# Tuning a minibinder against ribosomal protein uL10

The target was uL10, a protein of the large ribosomal subunit, from the Bacteroidota/Chlorobiota group.

Target sequence: MITKKKKQEIVSNLIEKLKGVQGVYVLDFTGLTVFEAIKLRRAFKQINVKYVVAKNSLIKRALSENAGLNIPDNVFIGPSGLVLSYDDPVAPAKIIKEIFEKDKKPLLKGALLDGQFFDGSKLKELAALPGRQEMMASIVGSLHAPISGIVGSINAVMRDVAYLVEEVAKKKAS

The starting design was a helical minibinder of 72 residues: SEKEEKLFKIFKELVKEFFGDNAFLFGEEEMDKSFKLFKKMLKEKNGSDDWTIDEIAKTFMKFVIKILTEDD

The two are predicted to dock like this:
């Protein structure tokens, strides 16, 4: 589906995004609805955390070009979302923990913080690490408040999809 | 067809919302090929052209997982 040229472009873009990262998280988004996935992306965007979805082979290729980013290959089983933090390496863990405890998804497969790898089973410990505590408290409050706002945005997407489907059905019936 | 065009608009919107800034992965050619696959998956599941929002949303996530986990 994707050409060799486009794959090379994806890898180059990932290499650039990996420069200066303080935290790298690998999520398995299997079982998320499209609306839950949109909610997750928006939550990360609000704290200036990049969320990148790409094939595992391309992610692994981009990581191999960055000598300090060693993540075991066995982490890349199943579909992967790559979470990149530049300011606070633990902020994504707190968000992921809150969502996972409620919904049991997405699953953290692994994380790399300051050159040290942590298995996804360490999510609670990672979320407890000291970081930007004032920012984290604000983010958790905003996550709960943006959850209400994110639900509003998800409803808007649903309305747009419903309107388009309904309009096609009406014209077909006519 | 008009129904196909509206489904294509819905598909493009879902791609933009799911991939965010990385929607650049879907140039014109990639978008057309992806939509053809998405349509095929949608028809195989339902057998008709009367799709619910839930069916579209579920098929989109299956499509995403398929294109991200299949071999080149």
């Amino acid at each position: 589906m994707i050409t060799k040229k486009k794959k090379q472009e994806i890898v180059s873009n990932l290499i650039e995004k990996l420069k200066g990262v303080q935290g790298v998280y690998v999520l398995d988004f299997t079982g998320l609805t499209v609306f839950e996935a949109i909610k997750l992306r928006r939550a990360f965007k609000q704290i200036n955390v990049k969320y990148v979805v790409a094939k595992n082979s391309l992610i692994k290729r981009a990581l191999s070009e960055n000598a300090g980013l060693n993540i075991p290959d066995n982490v890349f089983i199943g579909p992967s979302g790559l979470v990149l933090s530049y300011d606070d390496p633990v902020a994504p863990a707190k968000i992921i923990k809150e969502i996972f405890e409620k919904d049991k998804k997405p699953l953290l497969k692994g994380a790399l913080l300051d050159g040290q790898f942590f298995d996804g089973s360490k999510l609670k410990e990672l979320a407890a690490l000291p970081g930007r505590q004032e920012m984290m408290a604000s983010i958790v409050g905003s996550l709960h408040a943006p959850i209400s706002g994110i639900v509003g945005s998800i409803n808007a997407v649903m309305r747009d999809v419903a309107y388009l489907v309904e309009e096609v059905a009406k014209k077909k019936a006519s | 067809s008009e129904k196909e065009e509206k489904l294509f608009k819905i598909f493009k919107e879902l791609v933009k919302e799911f991939f965010g800034d990385n929607a650049f992965l879907f140039g014109e050619e990639e978008m057309d090929k992806s939509f053809k696959l998405f349509k095929k998956m949608l028809k195989e599941k339902n057998g008709s052209d009367d799709w619910t929002i839930d069916e579209i949303a579920k098929t989109f996530m299956k499509f995403v997982i398929k294109i991200l986990t299949e071999d080149d």

The site on the target included a hydrophobic patch formed by F29, V34, F35, A37, I38 and V53. Around it lay the N-terminal segment and basic residues such as K17, R41, R42 and K55.

Every structure and every verdict on binding here came from prediction, not measurement. Each step applied mutations to the binder and compared the result with the working design, the best one so far.

## 1. F18L/M61L/D72E

In the starting binder, F18 lay against the target's F29, A37 and V53, and M61 against its F29, T33 and V34. At the binder's C-terminus, D72 formed salt bridges with target K7 and K55.

With these mutations, binding was likely to be far poorer, and the starting design was kept. The variant had no reliable pose from which to read contacts. Leucine lacks both phenylalanine's flat ring and methionine's reach, so the fit around target F29 may have suffered, but no single mutation could be blamed.

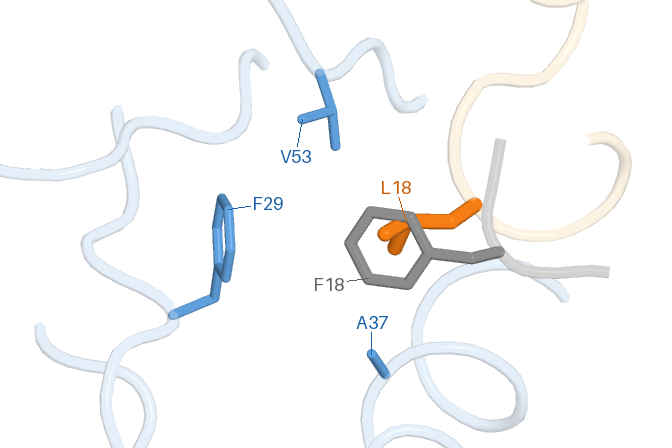
F18L beside target F29, A37 and V53, with the old side chain in gray, the new one in orange and target residues in blue. Only one of the repeated predictions is pictured each time, with dashes for its possible hydrogen bonds; some don't hold up in repeat predictions, and the text doesn't count them.

## 2. I10V/E17T/D72S

Binder I10 touched the target's V161 and L164. Binder E17 rested on target I38 and V157 and paired with R42, while D72 had its salt bridges to the target lysines.

The bottom line was much poorer predicted binding, so nothing was carried forward. Again, the complex could not be modelled with confidence. All three side chains shrank and two lost their charge, and the combined cost may have been too great.

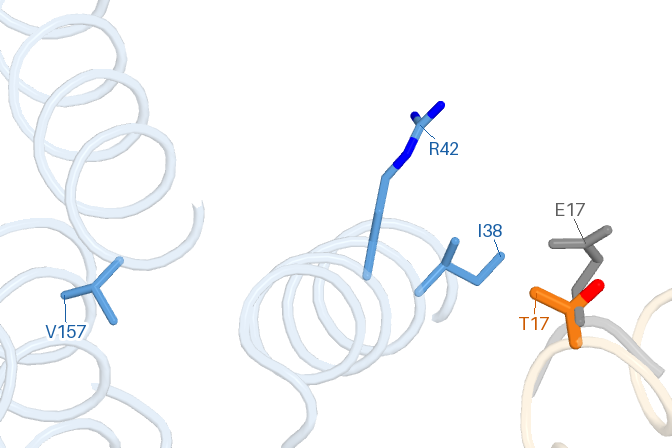
E17T with target I38, R42 and V157.

## 3. E2Q/N22Y/S34M

Binder E2 formed a salt bridge with target K171, N22 hydrogen-bonded to target K17, and S34 only grazed target M1.

Following these mutations, the complex was predicted to be about equally stable, and the working design stood. Q2 made no lasting contact. Y22 spread over the target's I10, N13, L14 and V52 and hydrogen-bonded to N13, while M34 settled against target M1. The added packing may have merely offset the lost bonds to the target lysines.

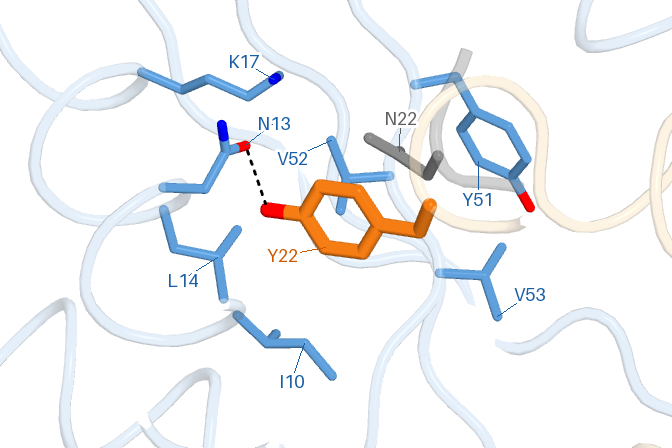
N22Y among target I10, N13, L14, K17 and V52.

## 4. I53L/A57M/L68N

These positions all sat on the binder's fourth helix. I53 touched target V161 and A162, A57 touched target F35, and L68 nestled among the target's F29, V53, A54 and K55.

Binding was likely to be comparable with this set, which was not adopted. L53 met target M158 and A162, and M57 reached target V34, F35 and M158. N68 gave up most of leucine's packing but hydrogen-bonded to the backbone of target K55. Gains and losses plausibly cancelled.

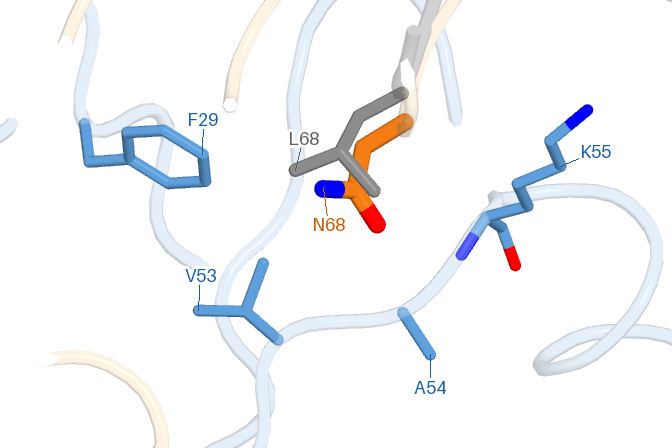
L68N with target F29, V53, A54 and K55.

## 5. K6A/L25M/A57I

Binder K6 paired with target E167 and touched V168, though it also sat near the like charge of target K171. Binder L25 leaned on target I10, and A57 on target F35.

The prediction came down to poorer binding, and the mutations were dropped. A6 lost hold of the target, M25 kept leucine's contact, and I57 added target V34. The missing salt bridge or a rigid, branched side chain at position 57 could have been responsible, but the contacts did not settle it.

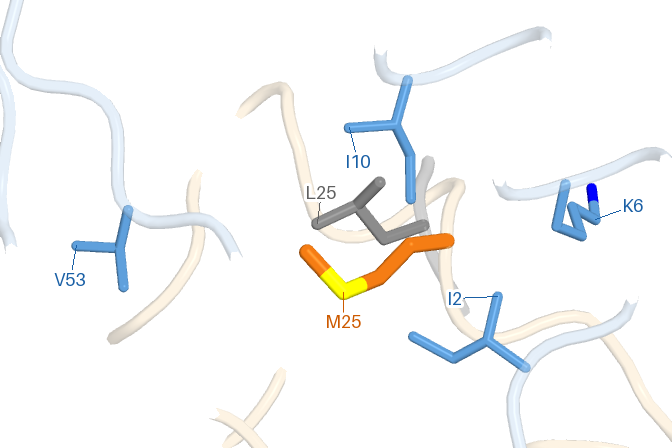
L25M with target I2, K6, I10 and V53.

## 6. F18Y/I53T/L68V

Binder F18 and L68 both touched the target's F29 and V53, while binder I53 lay against target V161 and A162.

After these mutations, the modelled complex was less stable, so the starting design remained in place. Y18 touched target V34, A37 and V53, V68 touched target A54 and P79, and T53 kept only target A162. Neither Y18 nor V68 retained the packing on target F29. Added polarity and reduced bulk may both have suited these hydrophobic surfaces poorly.

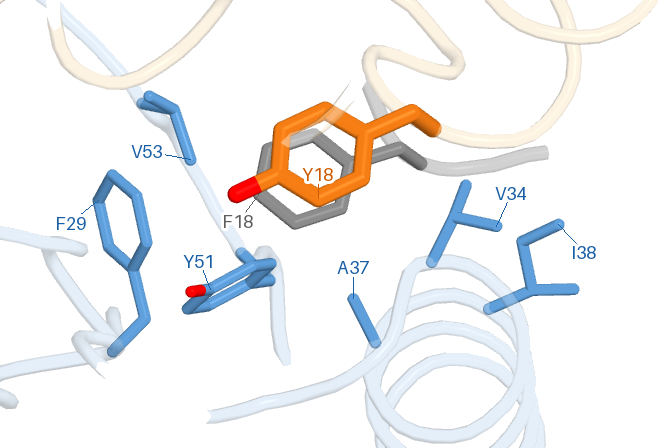
F18Y with target F29, V34, A37 and V53.

## 7. N22E

N22, on the binder's second helix, offered a neutral hydrogen bond to target K17.

With glutamate there, binding was likely to be better, and this variant became the working design. E22 formed a salt bridge with target K17, hydrogen-bonded to N13 and packed against V52. The longer, negatively charged side chain appeared to complement the lysine while still reaching the nearby strand. As the only mutation, it could take the credit, even though binder E2 lost its salt bridge to target K171.

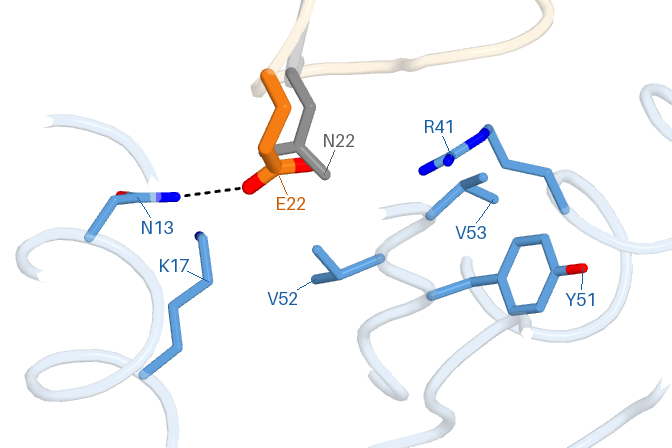
N22E with target N13, K17 and V52.

## 8. F18I/E22M/E30A

Binder F18 sat on the hydrophobic patch, with its backbone hydrogen-bonded to target R41. E22 held its new contacts around target K17, and binder E30 touched target K6.

The computed verdict was poorer binding, and the working design was retained. I18 kept the backbone bond but lost the ring's packing. M22 touched target I10 and V52 without any salt bridge, and A30 had no stable contact. Losing both the aromatic anchor and the charge pair was a likely explanation, though their shares could not be separated.

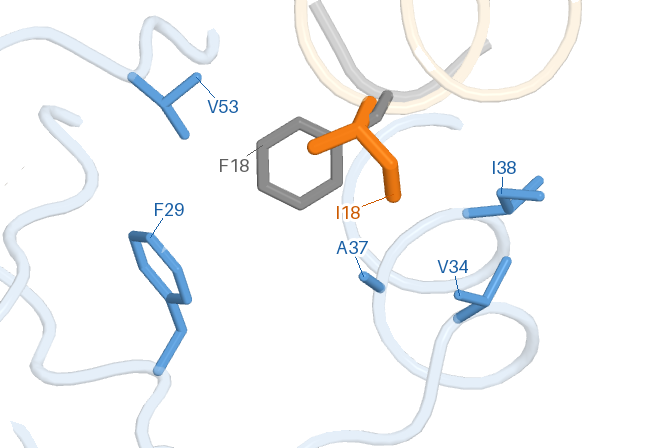
F18I with target F29, V34, A37, I38 and V53.

## 9. E17L

In the working design, binder E17 lay against target I38 and formed a salt bridge with R42.

Following E17L, the complex was expected to be about as stable as before, and glutamate stayed. L17 kept the contact with target I38 but could not pair with R42. Either that salt bridge contributed little, or leucine's greater hydrophobicity made up for it.

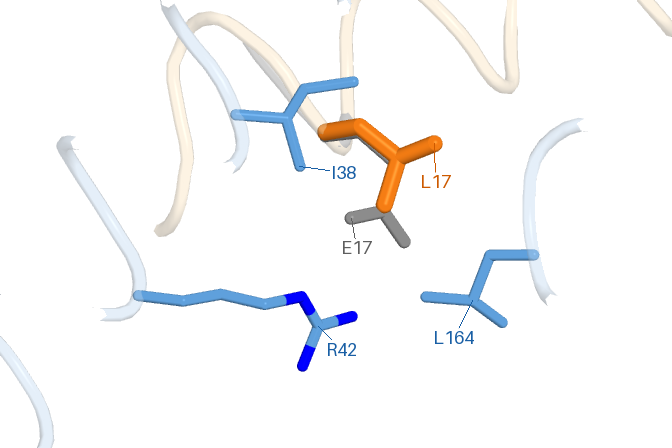
E17L with target I38, R42 and L164, the old binder overlaid on the new pose.

## 10. L14F/K33R/A57G

Binder L14 touched target V34, A57 touched target F35, and K33 only brushed target M1.

These mutations were likely to give better binding, and all three entered the working design. F14 covered both V34 and F35 on the target, whereas G57 only skimmed V34 and R33 remained a glancing neighbor of M1. The larger ring seemed to take over the F35 contact, perhaps using room freed by glycine. Neither mutation was tried alone, so that cooperation remained an inference.

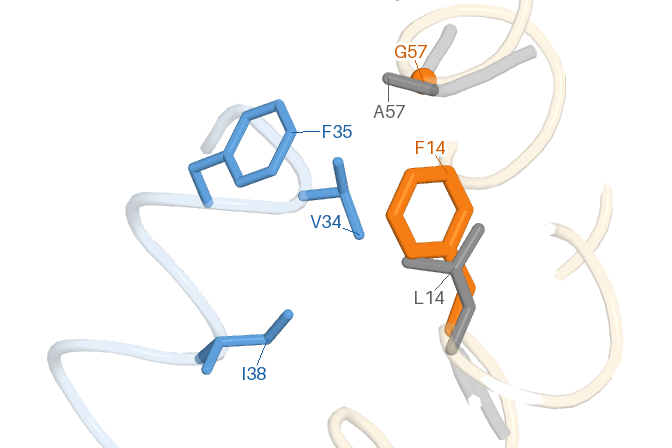
L14F and A57G with target V34, F35 and I38.

## 11. E22N/G57A/I65T

Binder E22 engaged the target's N13, K17 and V52. G57 had little contact beyond a brush with target V34, and I65 rested on target P79.

The bottom line here was poorer predicted binding, leaving the working design unchanged. N22 traded glutamate's contacts for a hydrogen bond to the backbone of target V53. A57 touched target F35 again, and T65 still met P79. Undoing the gain from step 7 was the most obvious suspect, although the other mutations may have contributed.

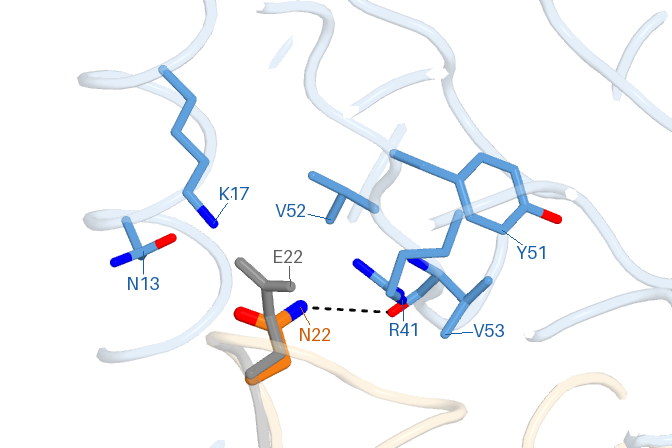
E22N with target N13, K17, V52 and V53.

## 12. D71N

D71, in the binder's C-terminal tail, had no consistent contact with the target.

After D71N, predicted stability was essentially unchanged, and the mutation was not kept. N71 came only into faint contact with target K55. With no steady partner, the charge at this position apparently mattered little.

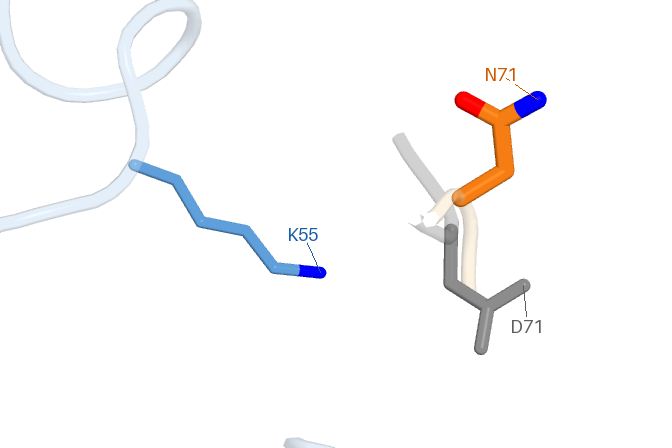
D71N near target K55.

## 13. F14S/E17Q/D72E

Binder F14 covered target V34 and F35, and E17 touched target I38 and paired with R42. By now, binder D72 only grazed target K7 and K55.

Binding was likely to be poorer with these mutations, and they were set aside. S14 no longer held the target, Q17 kept I38 but lost the salt bridge, and E72 made only fleeting contacts. Since step 9 had tolerated losing that salt bridge, replacing the ring at position 14 with a small polar group was the likelier cause.

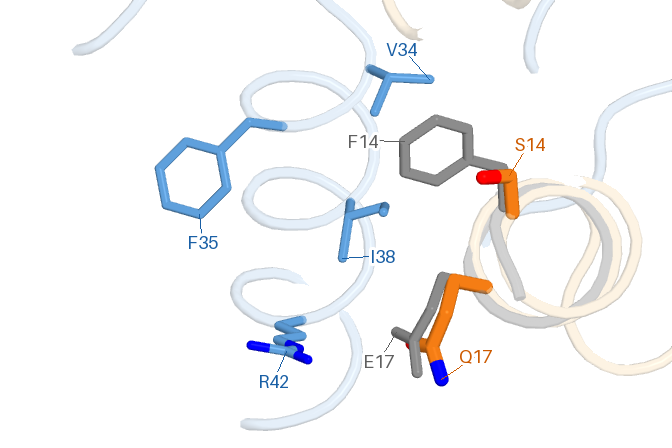
E17Q and F14S with target V34, F35, I38 and R42.

## 14. F24Q/L25Y/D32N

Binder F24 only skimmed the target's K6 and E9, L25 leaned on target I10, and D32 had no steady partner.

The net result was improved predicted binding, and this became the working design. Y25 lay across both E9 and I10 on the target's first helix, while Q24 and N32 made no lasting contacts. Binder E22 lost its hydrogen bond to target N13. Tyrosine's broader face may have driven the gain, though replacing a little-used phenylalanine with a polar residue could also have helped.

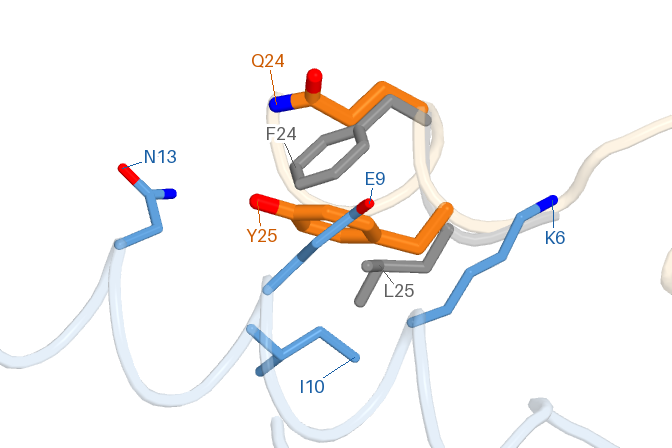
L25Y and F24Q with target K6, E9, I10 and N13, the old binder overlaid on the new pose.

## 15. E4D/F63W/E70M

Binder E4 and F63 had no regular contact with the target. E70 hydrogen-bonded to target K55 through its own backbone.

Following these mutations, the modelled complex was about equally stable, and they were not adopted. D4 and W63 remained unengaged, M70 preserved the backbone bond, and binder I65 picked up target T30. A bond made by the main chain can survive a side-chain swap, which probably explained the tolerance at position 70.

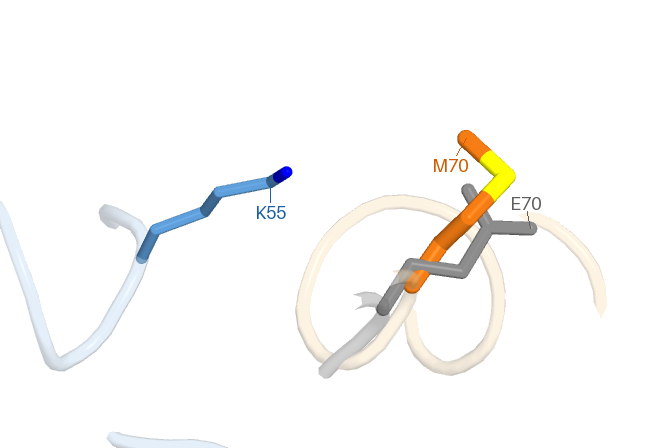
E70M beside target K55.

## The final design

The best design came from step 14 and carried L14F/N22E/F24Q/L25Y/D32N/K33R/A57G. Its interface was modelled with confidence, and its predicted binding was far better than that of the starting design.

Final sequence: SEKEEKLFKIFKEFVKEFFGDEAQYFGEEEMNRSFKLFKKMLKEKNGSDDWTIDEIGKTFMKFVIKILTEDD

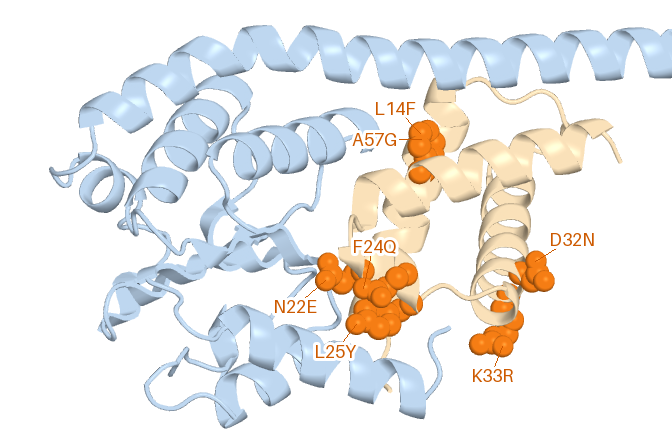
The final complex, with the target in pale blue, the binder in pale orange and side chains that differ from the start shown as orange spheres.

## What this target wants from a binder

The predictions favored large hydrophobic side chains over the central patch. Binder F18 covered target F29, A37 and V53, and binder F14 covered target V34 and F35, with glycine at 57 possibly making room. From the binder's fourth helix, F60, M61, V64 and L68 completed this packing.

At the rim, the clearest preference was for glutamate at binder position 22, facing target K17. Tyrosine at 25, lying along the target's first helix, belonged to another favorable set. Backbone hydrogen bonds from binder positions 18 and 19 to target R41, and from 70 to target K55, rounded out the interface. Binder position 17 accepted leucine as well as glutamate, and positions 4, 63, 70 and 71 tolerated the substitutions tried.

The predictions argued against giving up the charge pair at position 22 or stripping the ring from position 14. Every variant that replaced F18 also fared worse, even with tyrosine. The evidence on both rings came from combined mutations, so it supported keeping them without proving either indispensable.